# Designing a minibinder against a nuclear pore complex subunit

The binder covers a largely helical surface of its target, a nuclear pore complex subunit from Cytophagales. This surface runs from a cluster of acidic side chains, across a hydrophobic patch, to a polar rim.

Target sequence: MYTAKGTESSPEIHLDFQKGLFRISGKSIPENPWEVYQPILDHLAEYQKAPISDTILEIELEFFNTSSSKMLLDIINELEKIHAANKSNVLIKWMYNDEDMMEVGEDFKYLLSVPFELINVS

Starting minibinder, 69 residues: PPERVRKLLRKAKLIAIYLVSRNGGDVEDIVREVIDEIGDELADEELRPYYDEIVEALRDVVREVKRQQ

A model of the two together, with the target as the first chain:
Amino acid sequence: MYTAKGTESSPEIHLDFQKGLFRISGKSIPENPWEVYQPILDHLAEYQKAPISDTILEIELEFFNTSSSKMLLDIINELEKIHAANKSNVLIKWMYNDEDMMEVGEDFKYLLSVPFELINVS
Amino acid sequence: PPERVRKLLRKAKLIAIYLVSRNGGDVEDIVREVIDEIGDELADEELRPYYDEIVEALRDVVREVKRQQ
């Protein structure tokens, strides 16, 4: 299990490898995006060797910047590889509470080949 | 610029970031590929006056993202 506490500029992160349940939530405008997101990539590099049969990534961000977008796409790319290799049934859940974030989620969904659900949590 | 330009640029920036994450390539190659991807919407007469602004914003995003690698 890996966790990181959210701040006004960095998301709360929860990685439950036993359940295959990963969550990124809150706000993401970090000055150092590598410090925030690289631990997730490092854990996924190990997880992909023997993933659980079903993997869910929940994303519920109020807002995020360009560097966070890049890190999120790197993370999703690793999950797409696990999915494409039939190592796990991967689902991305994009949770939104306003129209702008809904539209951002639609743009992500359009670009990605991994199963991707948009969920209204207003 | 109208709301339409803002939304197109937001989508175009995400495509650019996606391509940096997945394919690599230099700045101009990525920008060209993004322009090709959004070409139908960008060809609209209403958006033509914003073409240079959109292209330069894309270059800036690609440079920023590549520096983070």

All structures and changes in binding described here come from computation, and none is measured. Each step alters the current lead, meaning the best design so far, and is judged against it. Substitutions always refer to the binder.

## The first helix and the acidic cluster

Problem: What does K11L do to the starting design?

Solution: K11L is predicted to weaken binding greatly and is dropped. Binder Lys11 lies against target Asp107, whereas the leucine variant cannot be placed reliably on the target. A positive charge probably suits this acidic neighbor better than plain hydrocarbon.

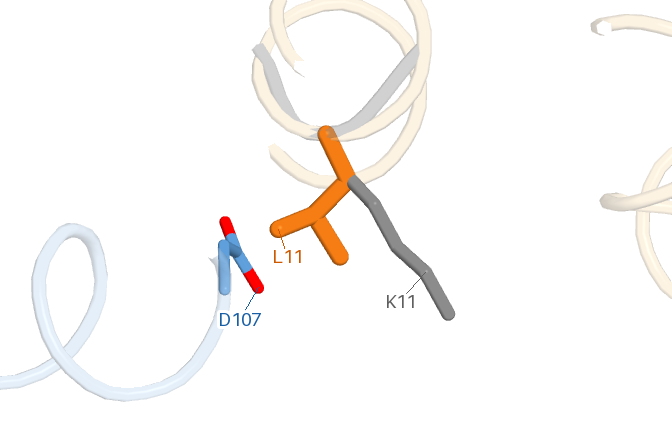
K11L beside target Asp107, overlaid on the earlier pose, with the old side chain gray, the new one orange and the target residue blue. In every panel, a dashed line is a polar contact in that particular model; only those that persist from model to model count as bonds in the text.

Problem: How does K7H fare?

Solution: K7H is expected to hurt badly, so lysine stays. Binder Lys7 forms a salt bridge with target Glu103, and with histidine no dependable complex emerges. Shorter and mostly uncharged, histidine is presumably a poor partner for that glutamate.

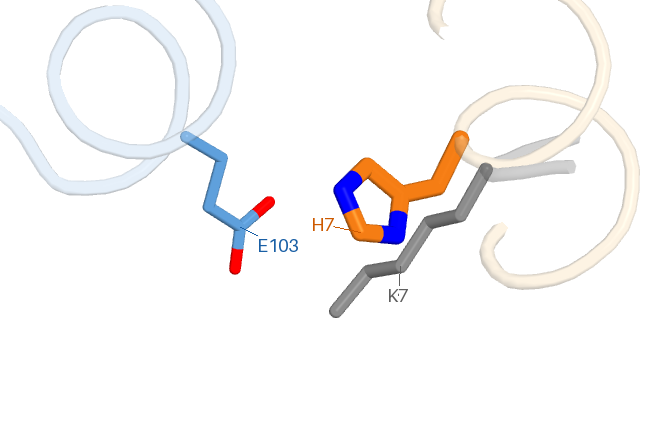
K7H beside target Glu103.

Problem: What follows from L14V/S21D/E37L/E64Q?

Solution: This variant is far less likely to bind, by the model, and is discarded. In the current lead, Leu14 rests on target Asp107, Phe108 and Leu111, and binder Ser21 hydrogen-bonds to target Asp74, while the two glutamates only graze the target. The variant's position is uncertain. Lost packing or repulsion from Asp74 could contribute, but neither is isolated.

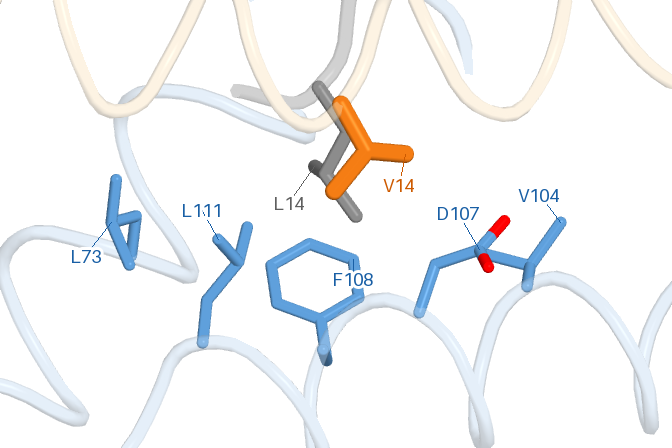
L14V among target Leu73, Val104, Asp107, Phe108 and Leu111.

Problem: What is the effect of K11E?

Solution: K11E sharply weakens predicted binding and is rejected. No trustworthy arrangement replaces the one in which binder Lys11 meets target Asp107. Glutamate would put like charges together, but since neutral leucine also fares badly, losing the lysine may be damaging enough.

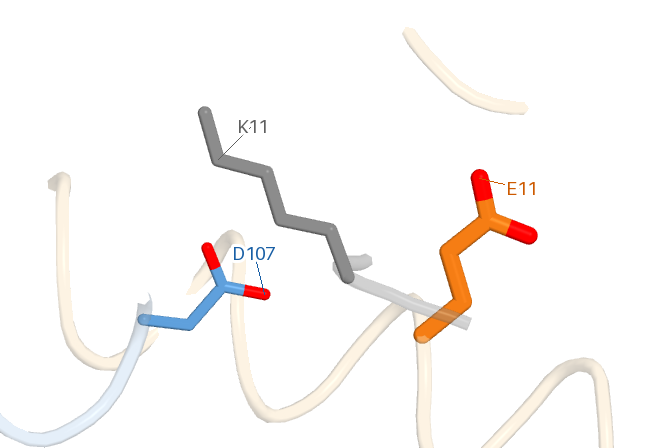
K11E beside target Asp107.

## The two ends of the interface

Problem: What happens with V65W in the binder's third helix?

Solution: V65W is expected to hurt and is not kept. Valine touches target Lys70, and tryptophan also reaches target Thr66 and Ser67. However, binder Ile17, Arg22 and Gln69 lose their packing against target Ser69, Asn77 and Lys70, respectively. The bulky ring may disturb the surrounding fit.

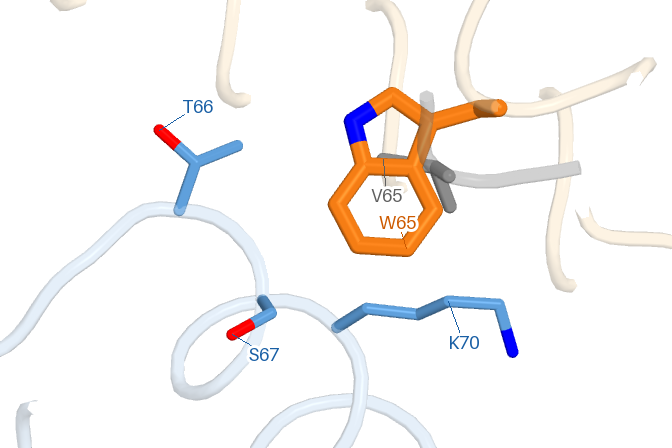
V65W with target Thr66, Ser67 and Lys70.

Problem: How does E3R, near the binder's amino terminus, compare?

Solution: E3R is predicted to strengthen binding and enters the current lead. Glutamate has no lasting target contact here, while arginine forms salt bridges with target Glu99 and Glu103. Binder Arg6 and Arg10 lose their bridges to target Asp100, but the better charge match apparently outweighs that cost.

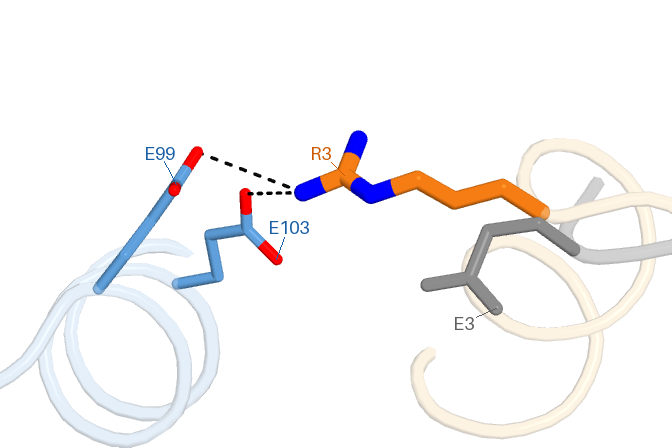
E3R with target Glu99 and Glu103.

## The hydrophobic patch and its acidic border

Problem: What does K7M/L14D/R22N/E64D do?

Solution: The combination is expected to hurt severely and is set aside. It removes the binder's salt-bridge partners for target Glu103 and Glu80, and puts an acid where binder Leu14 meets target Asp107, Phe108 and Leu111. With no credible complex and several changes at once, the cause remains unassigned.

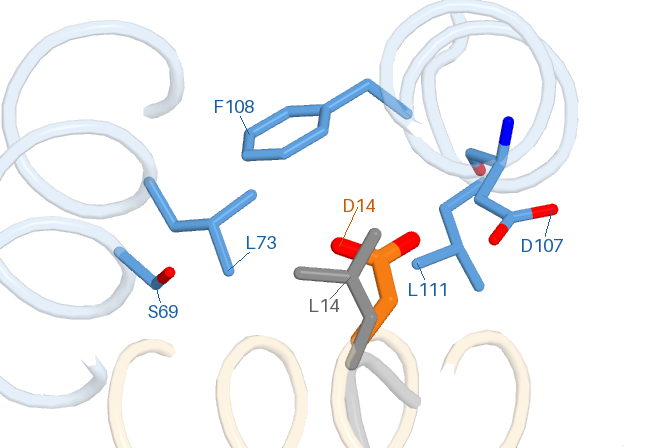
L14D overlaid on the earlier pose, near target Leu73, Asp107, Phe108 and Leu111.

Problem: What about L14F alone?

Solution: L14F makes the design much less likely to bind, by the model, so leucine remains. Phenylalanine keeps the contacts with target Asp107, Phe108 and Leu111 and adds Leu73, but binder Lys11 comes away from target Asp107. The ring may be too large to sit here without displacing an important neighbor.

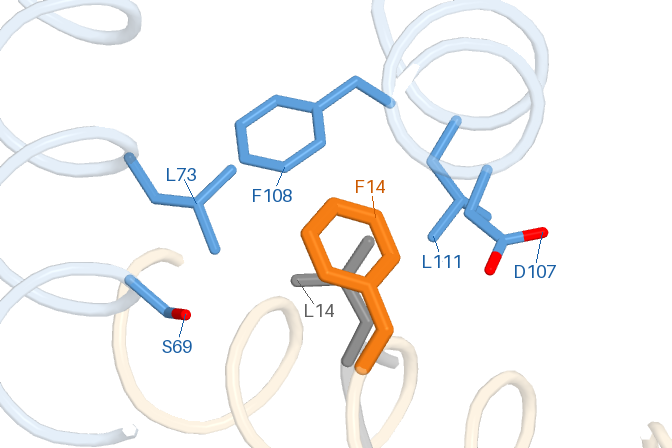
L14F among target Leu73, Asp107, Phe108 and Leu111.

Problem: How does the design respond to K7R?

Solution: K7R leaves predicted binding about the same and is not adopted at this step. Arginine preserves the bridge to target Glu103, lies against it and also bridges to Glu106, while binder Arg10 regains target Asp100. Set beside K7H, this suggests that either long, positive side chain will serve.

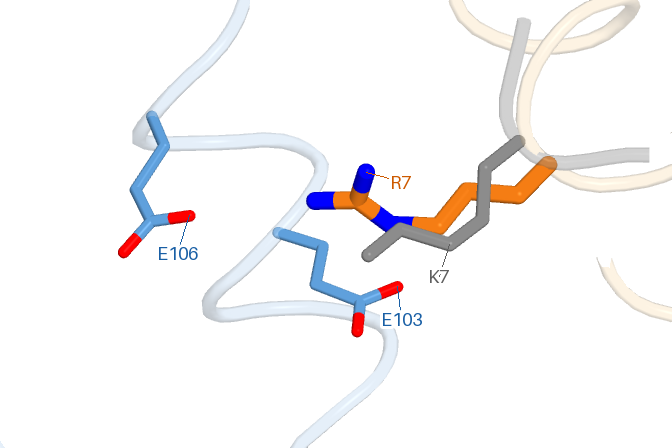
K7R with target Glu103 and Glu106.

## The rim and neighboring surfaces

Problem: What comes of Q68L?

Solution: Q68L is expected to help and joins E3R in the current lead. Glutamine touches target Ser67 and hydrogen-bonds to its backbone. Leucine nestles against target Ser67 and Lys70, and its own backbone hydrogen-bonds to target Trp34, although binder Ser21 loses contact with Lys70. The hydrocarbon stem of that lysine may give leucine a nonpolar surface on an otherwise polar rim.

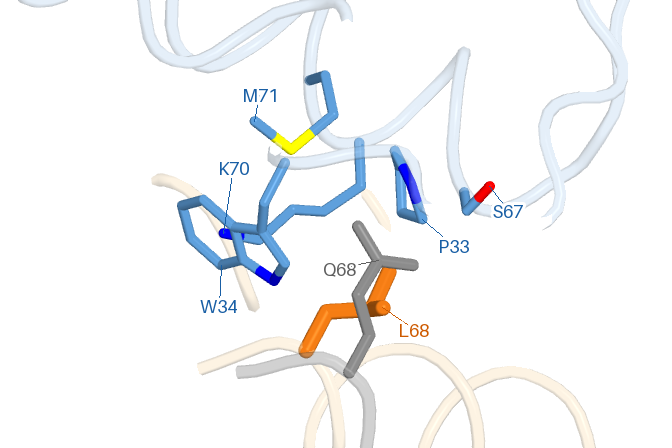
Q68L near target Trp34, Ser67 and Lys70.

Problem: What is the result of Y18F?

Solution: Y18F is expected neither to help nor to hurt, and tyrosine stays. Both rings cover target Leu73, Leu111 and Leu112, though binder Lys11 loses contact with target Tyr110 in the variant. The ring seems to matter more than its hydroxyl.

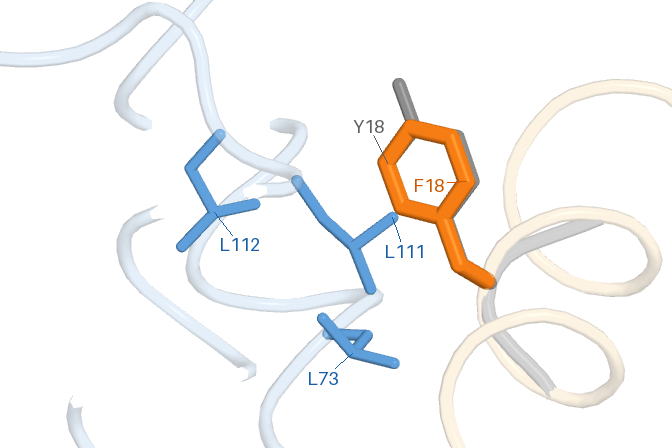
Y18F with target Leu73, Leu111 and Leu112.

Problem: How does V65Y fare?

Solution: V65Y is predicted to weaken binding and is dropped. Tyrosine adds target Thr66 to valine's contact with target Lys70. Despite some gains elsewhere, binder Lys11, Ile17 and Tyr18 part from target Tyr110, Ser69 and Leu73, respectively. As with tryptophan, a large ring here appears to shift how the first helix sits.

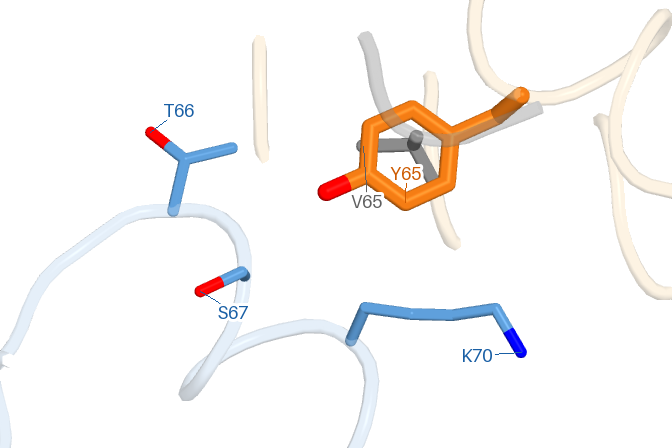
V65Y with target Thr66, Ser67 and Lys70.

Problem: What does V5Y do?

Solution: With V5Y the design is about as likely to bind, by the model, and the current lead stands. Neither side chain makes sustained contact with the target, which probably explains the indifference.

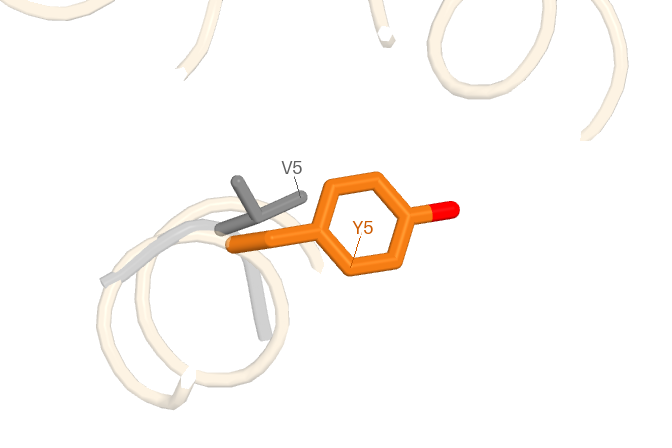
V5Y, with no target residue near enough to draw.

Problem: What happens with K7R/I15V/S21T/E37D?

Solution: Predicted binding hardly moves, and the set is not retained. Binder Arg7 keeps the bridge to target Glu103, and binder Arg10 gains one to target Asp100. Meanwhile, binder Val15 only brushes target Leu111, and positions 21 and 37 give up hydrogen bonds to target Asp74 and Tyr110. Gains and losses may cancel, or each may be minor.

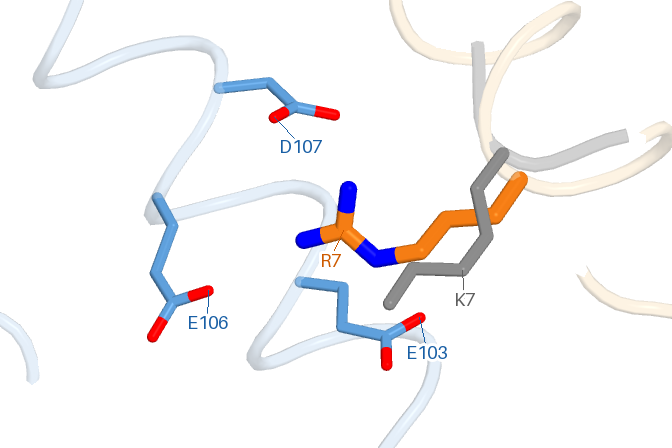
K7R with target Glu103, Glu106 and Asp107.

## Where the hydrophobic patch meets the rim

Problem: What is the effect of I17D?

Solution: I17D is expected to hurt greatly and is rejected. Isoleucine lies across target Thr66, Ser69, Lys70 and Leu73, of which aspartate keeps only Lys70. Distant salt bridges also rearrange, with binder Arg3 and Arg10 losing target Glu103. Enclosing a charge in this packed spot is probably costly, even beside a lysine.

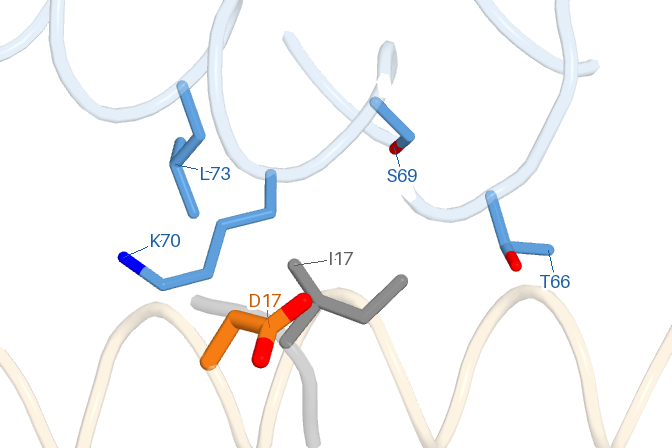
I17D among target Thr66, Ser69, Lys70 and Leu73.

Problem: How does K11Q/I17L/E64Y/L68R compare?

Solution: By the model, this variant is far less likely to bind, and it is discarded. All the replaced residues touch the target: position 11 at Asp107 and Tyr110, and the others around the rim. No convincing complex remains to inspect. Losing binder Lys11 is a plausible cause, given earlier steps, but is not isolated here.

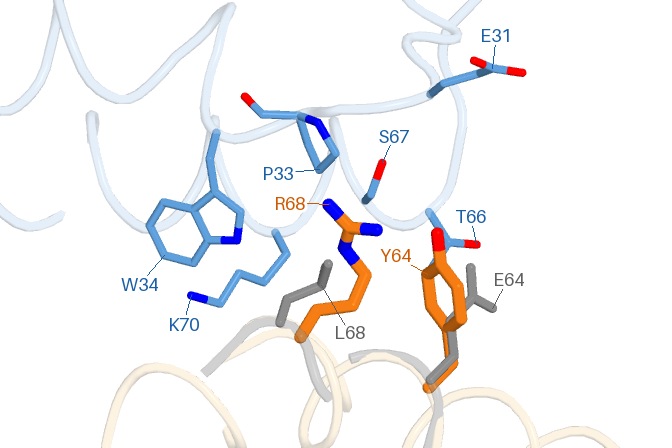
L68R and E64Y overlaid on the earlier pose, near target Trp34, Thr66, Ser67 and Lys70.

Problem: What follows from K7R/I17T/S21V/E53A?

Solution: Together these substitutions are predicted to strengthen binding, and all pass into the current lead. Binder Val21 trades serine's hydrogen bond with target Asp74 for packing against target Lys70 and Leu73. Binder Thr17 retains isoleucine's contacts except target Thr66. Binder Arg7 still bridges to target Glu103, and position 53 remains outside the interface. Elsewhere, binder Arg10 gains a bridge to target Asp100, and binder Tyr18 hydrogen-bonds to the backbone of target Leu111. Nonpolar packing at position 21 may contribute, but no single substitution can be credited.

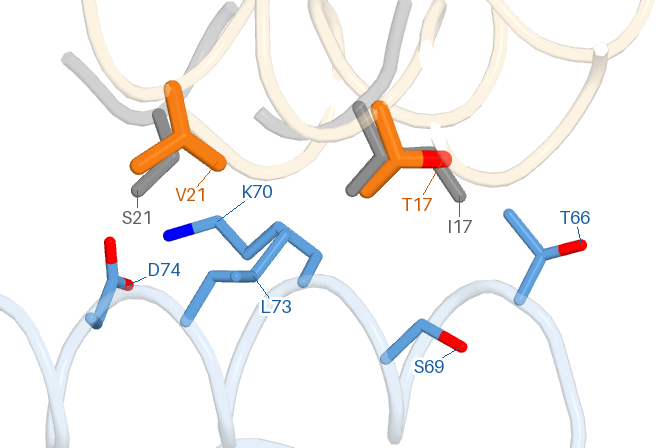
I17T and S21V with target Thr66, Ser69, Lys70, Leu73 and Asp74.

## The charged flanks and the binder's outer surface

Problem: What does R3H/R10K/R22V/V61S do?

Solution: This set is expected to hurt and is left out. Binder Arg3 and Arg10 bridge to target Asp100 and Glu103, and binder Arg22 to target Glu80. Their replacements make little or no contact, while position 61 only skims target Thr66 either way. The lost bridges probably outweigh a new one from binder Arg7 to target Asp107, though their separate costs are unknown.

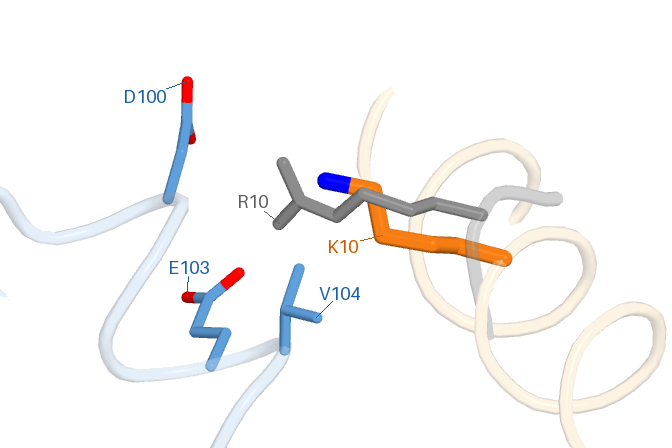
R10K with target Asp100, Glu103 and Val104.

Problem: What happens with E45P?

Solution: E45P makes no appreciable difference to predicted binding and is not carried forward. Neither residue steadily touches the target. Proline often disrupts helices, but seems tolerated at this spot in the third helix.

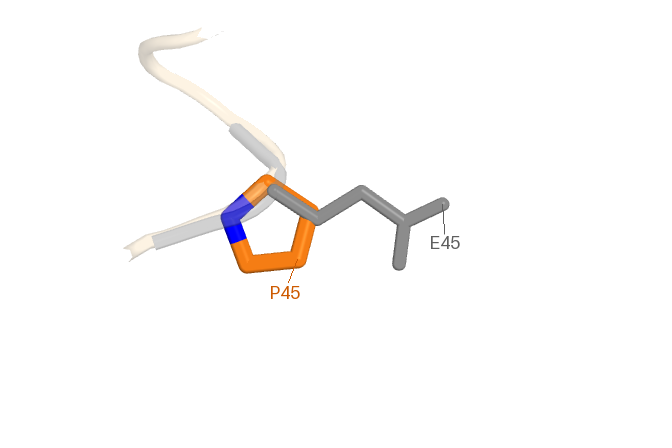
E45P, with no target residue near enough to draw.

## The whole interface

The best design overall carries E3R/K7R/I17T/S21V/E53A/Q68L. Its interface is modelled with confidence, and it is predicted to be far more likely to bind than the starting design.

Final sequence: PPRRVRRLLRKAKLIATYLVVRNGGDVEDIVREVIDEIGDELADEELRPYYDAIVEALRDVVREVKRLQ

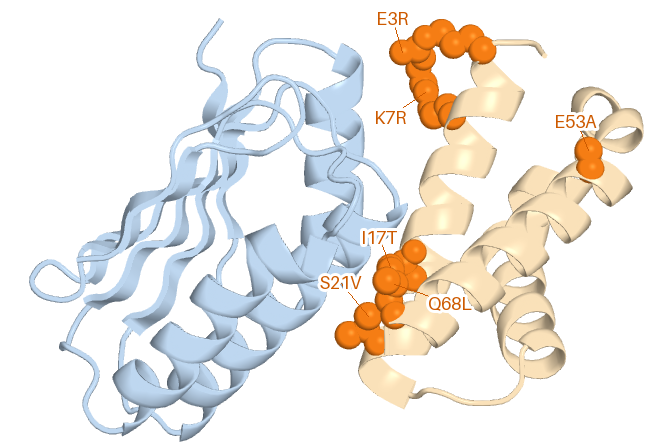
The final complex, with the target pale blue, the binder pale orange and the side chains that differ from the start as orange spheres.

The predictions favor long, positive side chains along the binder's first helix. Arg3, Arg7 and Arg10 face the target's Asp100 and Glu103, with lysine serving about equally at position 7. Binder Lys11 meets target Asp107, and binder Arg22 pairs with target Glu80. Single substitutions support this preference at positions 3, 7 and 11, whereas the evidence at 10 and 22 comes only from combined changes.

In the middle, they favor close nonpolar packing: binder Leu14 and Ile15 against target Leu111, and an aromatic ring at position 18 over the target's leucines. Compact, uncharged binder Thr17 and Val21 suit target Lys70 and Leu73, at least as part of their combination. At the rim, the preferred binder residues are valine at 65 and leucine at 68.

The predictions disfavor removing the positive charge at binder position 7 or 11, placing an acid at 17, and introducing large rings at 14 or 65. Those rings touch more of the target yet weaken predicted binding, so a new contact must be weighed against what its neighbors lose.